Interviewer: The target is a lipocalin-like domain-containing protein from Hymenobacter, with this sequence: MKKQILRFALALASLVTLVVERGNAQADAPRLTMQELQLLTQQWEQGQLTYANEASARPVAIRSGLNGMSPGPNAFVLDYIYQQPEGGMVKEFDKLWLARDGRSVRWDDAQLQLRSKTRLPDGRLQAVFEGSGREMGQPCELRRVLTLGSQKLEISKEVRRANTTTFVALARYEFTR

The starting minibinder is: DELEEILKKIFEEFDKLFEELKKKGLFDKKKVFKFFSSLWKFMKSLGKEDLYEKYFEKRWDRI

The two are predicted to dock like this:
Amino acid sequence: MKKQILRFALALASLVTLVVERGNAQADAPRLTMQELQLLTQQWEQGQLTYANEASARPVAIRSGLNGMSPGPNAFVLDYIYQQPEGGMVKEFDKLWLARDGRSVRWDDAQLQLRSKTRLPDGRLQAVFEGSGREMGQPCELRRVLTLGSQKLEISKEVRRANTTTFVALARYEFTR
Amino acid sequence: DELEEILKKIFEEFDKLFEELKKKGLFDKKKVFKFFSSLWKFMKSLGKEDLYEKYFEKRWDRI
Repeated sequence: MKKQILRFALALASLVTLVVERGNAQADAPRLTMQELQLLTQQWEQGQLTYANEASARPVAIRSGLNGMSPGPNAFVLDYIYQQPEGGMVKEFDKLWLARDGRSVRWDDAQLQLRSKTRLPDGRLQAVFEGSGREMGQPCELRRVLTLGSQKLEISKEVRRANTTTFVALARYEFTR
Repeated sequence: DELEEILKKIFEEFDKLFEELKKKGLFDKKKVFKFFSSLWKFMKSLGKEDLYEKYFEKRWDRI
């Protein structure tokens, strides 16, 4: 264990002597871009998760923060911070990989297509992703809605089960600053 | 070229450490994501985004 950690640390230290080279940015055709998702790479200390408990008629609400990060050029990690442990009933974090053309995202195990990108009246950007997936082992259609604003960030997770016509909300995150 | 060999070594040593930690039940995804986020920021500041992506993408699904 210590030898592996030391070797890893030594390899990391070798980065100190680096050649600096600068590239130029260029404008591309409109899509959902990494820049448009930048709010997902920030810290949000105030927020709440509301989720449906199928054993109860009432939604459950718990306090949640977001510690967002980007470990690579197309990657986002949404690290949800809960004040109380919730076993396996809520996600600890989400992994997102934005496609290079900006028209789809892999959200954990689900491949989702960008269906719309809309500017809301309050100035926030709303992106809707949809695709096939599974919920509790059952095939379904998934919908993920990102609503991005400098003062308010929302993430909604919805499902449409087989032989139904309506997406129902399973979870909604709301973050404010 | 020298930078690429160093980066390649970092990912190789990460692979070994990842397997060891996973085998012992000591793997912490949160710390790994933080490490790669810092490394990505550093490589981006050097204008070496494509080089980082070459070695990072294979590991994304494993984490």

Designer: All structures and binding effects here are computed rather than measured.

Interviewer: Do the binder mutations E20M/L46F favour or disfavour complex formation?

Designer: Neither, by prediction, so the parent sequence stays. E20 loses its contact with target M1, and L46 its backbone hydrogen bond with target E21. The pose shifts, but those contacts seem dispensable.

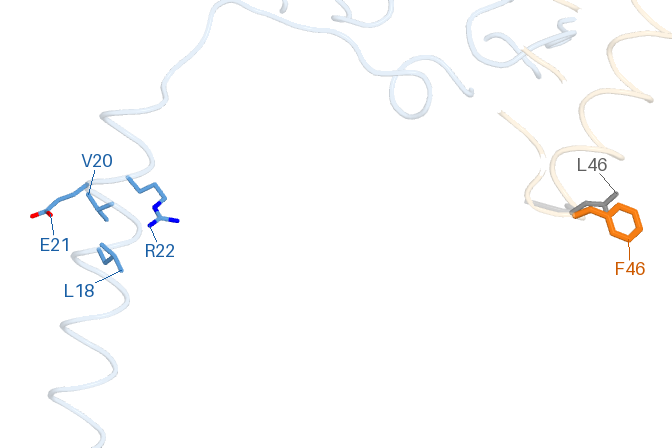
L46F near target L18, V20, E21 and R22, with the old side chain gray, the new one orange and target residues blue. The close-ups each come from a single predicted structure, whose polar contacts are dashed; only those that persist from model to model count as bonds in the text.

Interviewer: Briefly, L46V/F56V and binding?

Designer: Predicted binding is impaired. Position 46 again loses its hydrogen bond. In helix 3, F56 covers target P71, G72, A75 and W97, whereas valine reaches only W97. Losing that broad ring probably hurts, though both mutations could contribute.

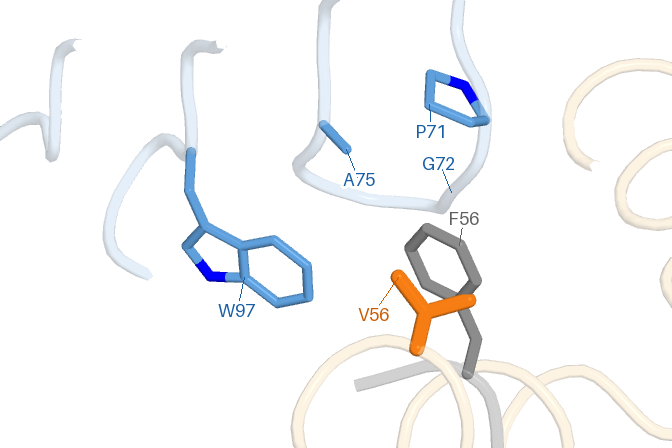
F56V with target P71, G72, A75 and W97.

Interviewer: Would F33Y/F56I tighten or loosen the grip?

Designer: Loosen it, in the model. In helix 2, tyrosine 33 keeps target V77 and F93 but trades K95 for M69. Isoleucine 56 finds no lasting contact, again suggesting that branched side chains replace that ring poorly, although neither mutation is isolated.

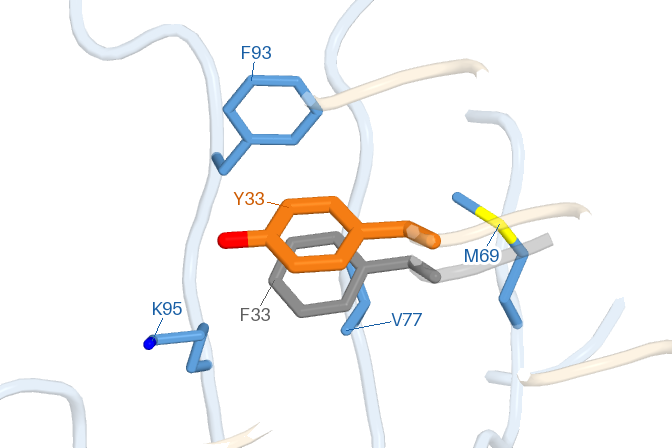
F33Y with target M69, V77, F93 and K95.

Interviewer: Would L17F/F42M compromise the binder's hold?

Designer: Unlikely; the predicted hold stays about the same, and the parent sequence stands. L17 in helix 1 lets go of target F8, and F42 in helix 2 of target L15. The target's N-terminal stretch again appears to matter little.

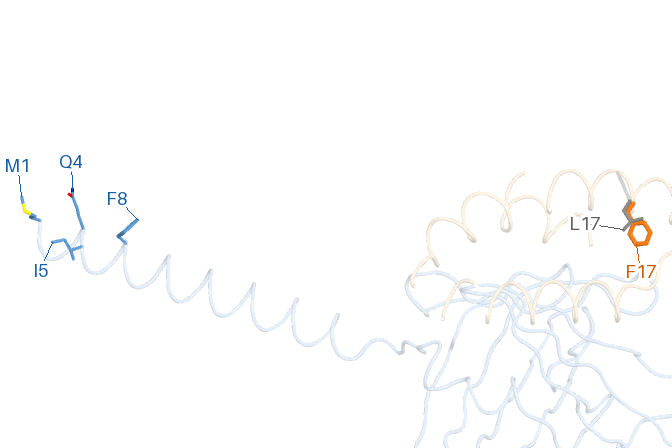
L17F near target M1, Q4, I5 and F8.

Interviewer: With L39W/W60Q, does the binder become less sticky?

Designer: Yes, far less by prediction, with no reliable pose. L39 only grazes target L15, but W60 in helix 3 lies across target P71, A75, V77, K95, L96 and W97 and hydrogen-bonds to K95's backbone. Polar glutamine may fill that site poorly, or the added bulk at 39 may interfere.

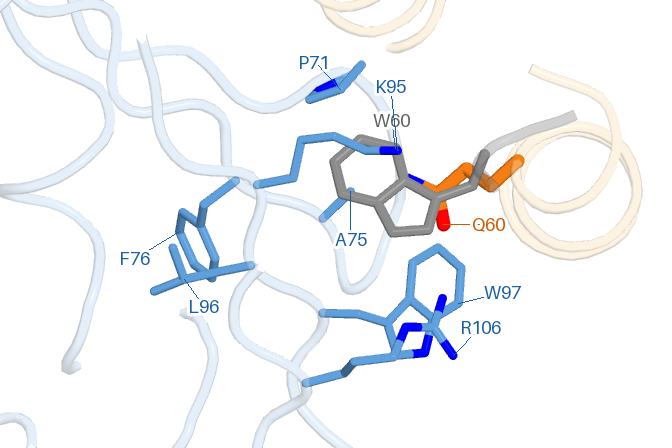
W60Q laid onto the parent's pose, with target P71, A75, K95 and W97 among the residues drawn.

Interviewer: If we make L3I/W60F, do we lose affinity?

Designer: Yes, predicted affinity falls. Position 3 loses target L18. Phenylalanine 60 keeps most of tryptophan's contacts but misses target L96, and binder F56 leaves target W97. The smaller ring may fit less snugly, though L3I could share the blame.

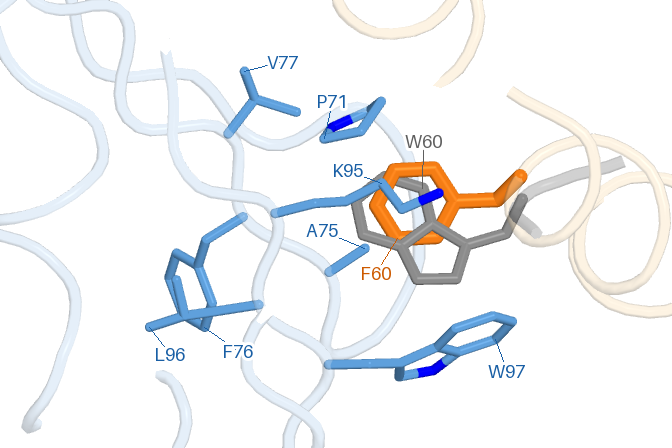
W60F with target residues including V77, K95, L96 and W97.

Interviewer: Is complex formation favoured or disfavoured by S37T?

Designer: Favoured in the prediction, and this becomes the parent sequence. In helix 2, serine merely brushes target M69, S70 and P71, while threonine settles against M69 and S70. Its extra methyl plausibly fills a small gap, although the pose shifts and binder F36 leaves target P71.

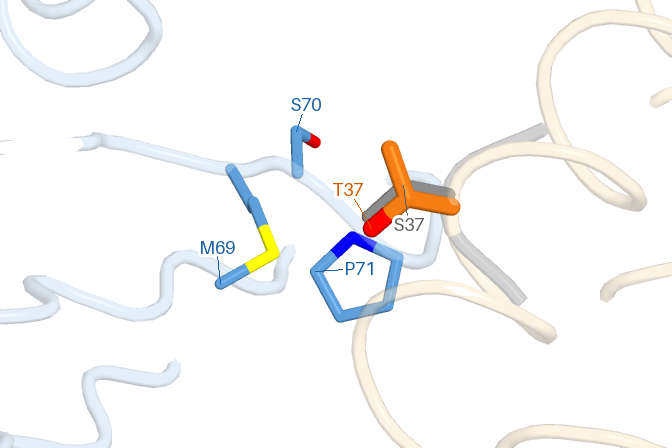
S37T with target M69, S70 and P71.

Interviewer: What does W60T do to binding?

Designer: It impairs modelled binding. Of tryptophan's partners, threonine keeps only target W97, and the hydrogen bond to target K95 disappears. New contacts elsewhere apparently cannot replace the indole's broad surface.

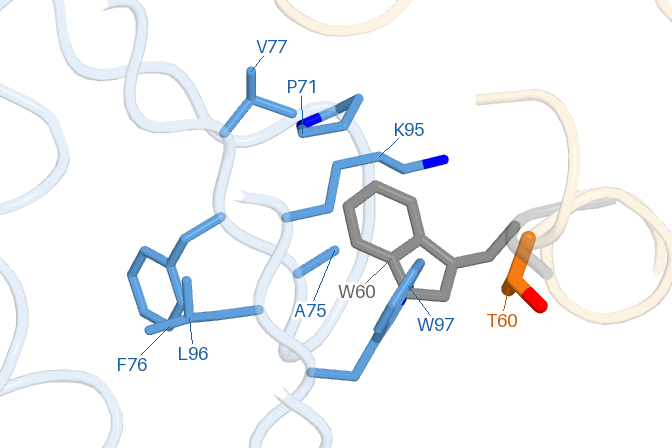
W60T with target residues including P71, V77, K95 and W97.

Interviewer: Does E53R tighten the grip or loosen it?

Designer: Neither, the model suggests, so E53 stays. Like glutamate, arginine touches target P73. It adds a hydrogen bond to target N74 but brings positive charge beside target R100, and those effects may cancel.

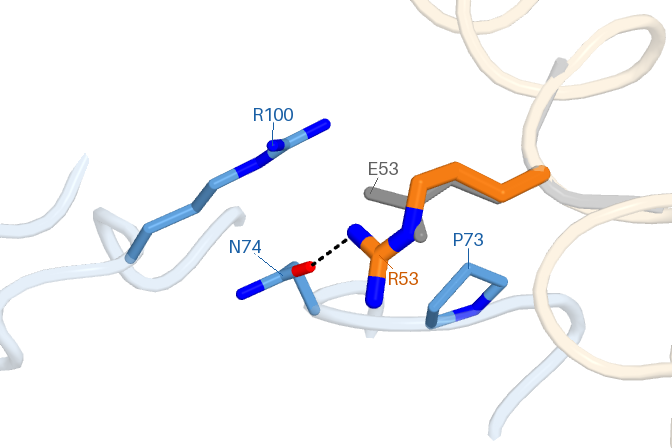
E53R with target P73, N74 and R100.

Interviewer: Is W40H/E53D likely to compromise the hold?

Designer: No, the hold is predicted to tighten, and both mutations join the parent sequence. Histidine keeps tryptophan's contacts with target P71, G72 and P73 and adds a hydrogen bond to target S70's backbone. Aspartate stays against P73 and forms a salt bridge with target R100. Either could explain the gain.

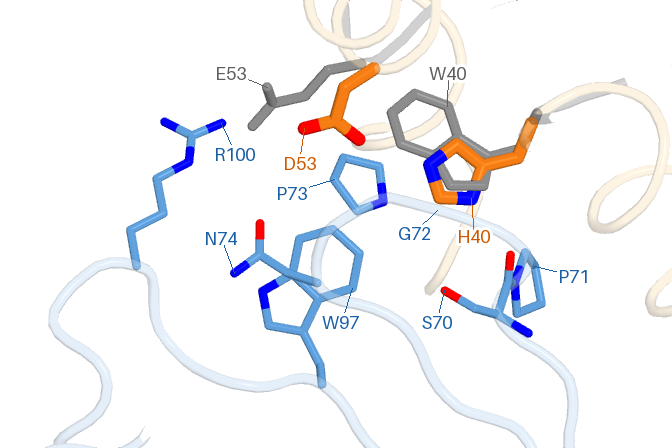
W40H/E53D with target S70, P71, G72, P73, N74, W97 and R100.

Interviewer: Is the W60Y candidate less sticky?

Designer: Yes, it is expected to be much less sticky. Tryptophan's seat between target P71, A75, V77, K95 and W97 gives way to no dependable pose. Being aromatic seems insufficient; perhaps tyrosine's shape or hydroxyl fits badly.

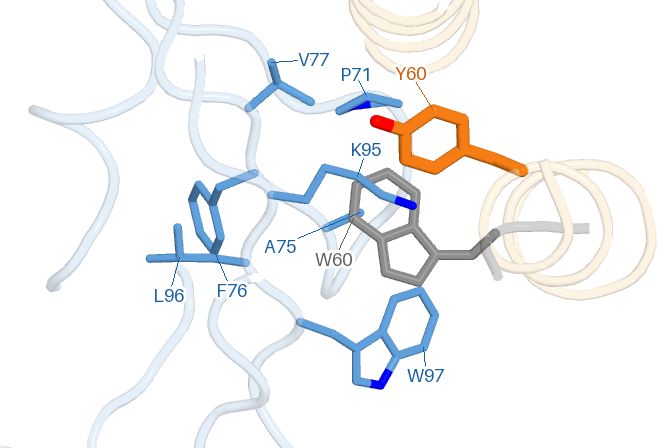
W60Y laid onto the parent's pose, with target residues including P71, V77, K95 and W97.

Interviewer: Do we lose affinity with K29M?

Designer: No, computed affinity is kept, and the parent sequence is unchanged. Both side chains rest against target F93, so this helix 2 position probably uses its carbon chain more than its charge.

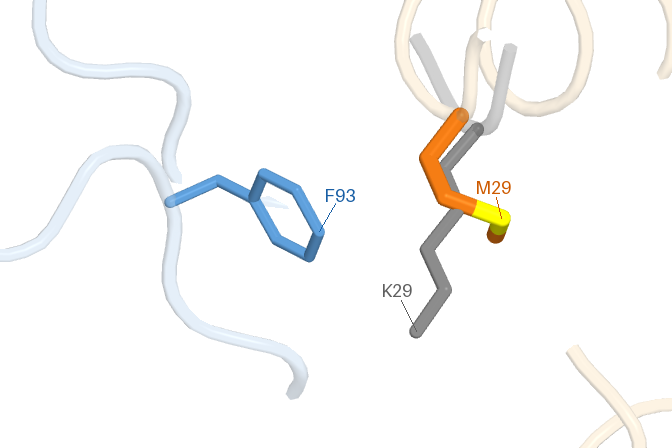
K29M with target F93.

Interviewer: Does W60V favour or disfavour the complex?

Designer: It disfavours it, by prediction. Valine touches only target W97, and the backbone hydrogen bond moves there from target K95. Binder F56 and E57 also lose W97. Hydrophobicity apparently falls short without tryptophan's size and shape.

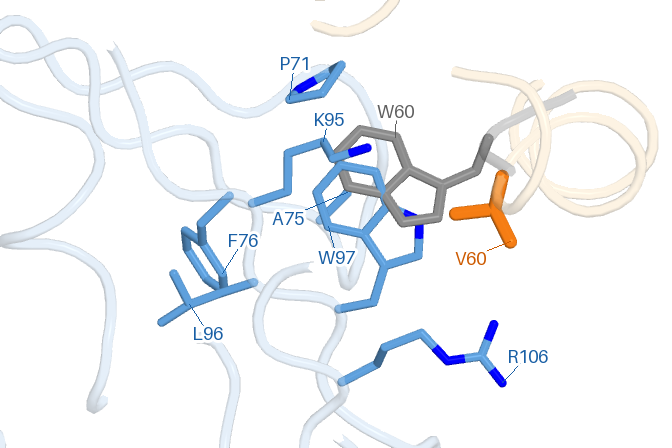
W60V with target residues including P71, A75, K95 and W97.

Interviewer: And binding with T37I/D53N?

Designer: Greatly impaired, in the model. Isoleucine keeps target M69 but trades S70 for P71, while asparagine keeps target P73 but loses the R100 salt bridge. The pose shifts, and binder F33 leaves M69 and P71. Crowding at 37, the lost charge, or both may be responsible.

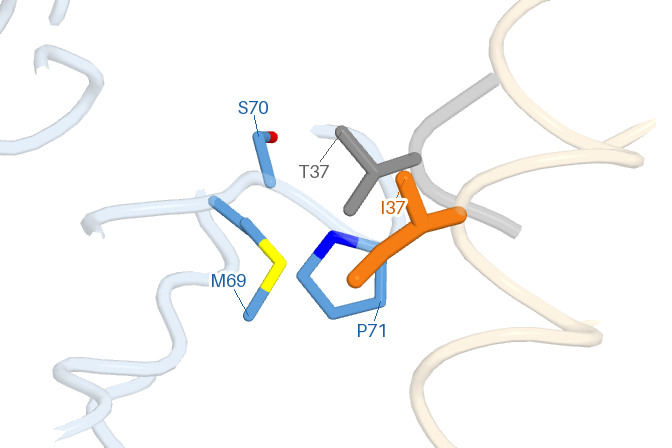
T37I with target M69, S70 and P71.

Interviewer: Would K34Q/E57Q tighten or loosen the grip?

Designer: Likely neither, by prediction, so they are not carried forward. Glutamine 34 leans on target M69, which lysine only skims. Glutamine 57 keeps target W97 but gives up the salt bridge to target R100, perhaps tolerable with binder D53 nearby.

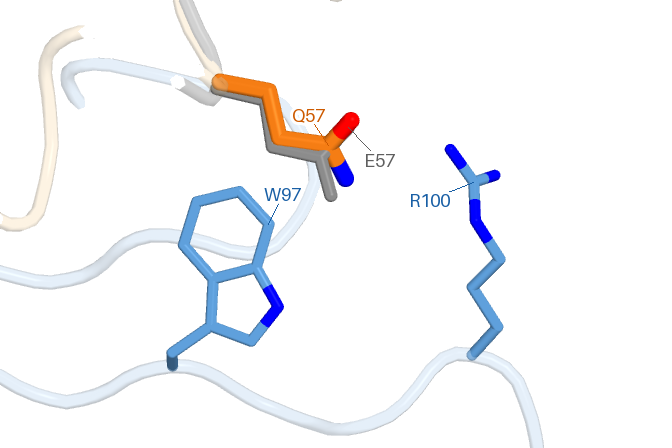
E57Q with target W97 and R100, the old binder laid onto the new pose.

Interviewer: Would Y52Q/W60F compromise the hold?

Designer: Yes, severely, the prediction says. Glutamine 52 keeps the hydrogen bond to target P71's backbone but loses tyrosine's packing against P71 and P73. Phenylalanine 60 keeps tryptophan's contacts and adds target L96. Losing the ring at 52 may matter, but the contacts alone cannot divide the blame.

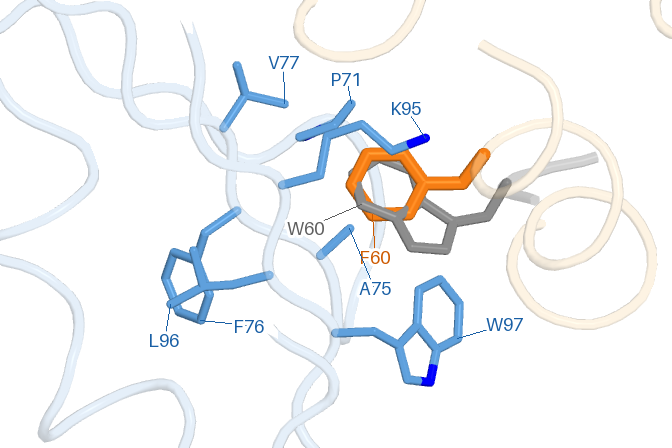
W60F with target residues including P71, V77, K95, L96 and W97.

Interviewer: Which design comes out best?

Designer: The one carrying S37T/W40H/E53D, predicted to bind far better than the start: DELEEILKKIFEEFDKLFEELKKKGLFDKKKVFKFFTSLHKFMKSLGKEDLYDKYFEKRWDRI

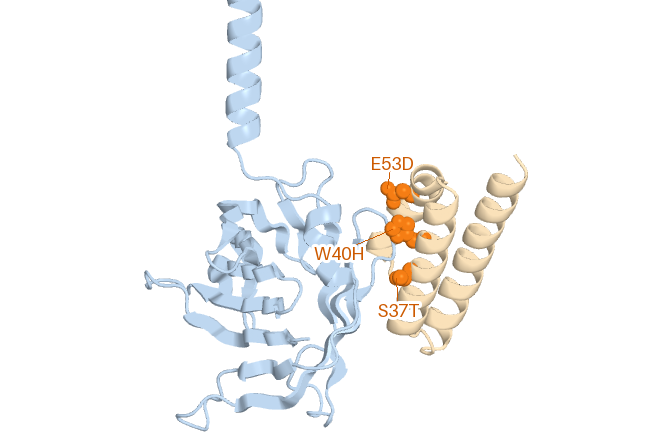
The final complex, with the target pale blue, the binder pale orange and the changed side chains as orange spheres.

Interviewer: What does this target want from a binder?

Designer: The predictions favour helices 2 and 3 gathered around the target's S70–P73 loop and neighbouring strands. Keep tryptophan at binder position 60, since every candidate replacing it fares worse. Keep aromatic rings at 33, 52 and 56 too, though that evidence comes from paired mutations. Threonine suits 37, against target M69 and S70, and histidine at 40 works together with aspartate at 53, reaching the loop backbone and target R100.

Binder K30 and D61 pair with target D79 and R106, but their importance is untested, while the charges at 29, 34 and 57 look optional. Avoid small branched residues at 56 and 60, avoid combining isoleucine at 37 with asparagine at 53, and expect little from the target's N-terminal stretch.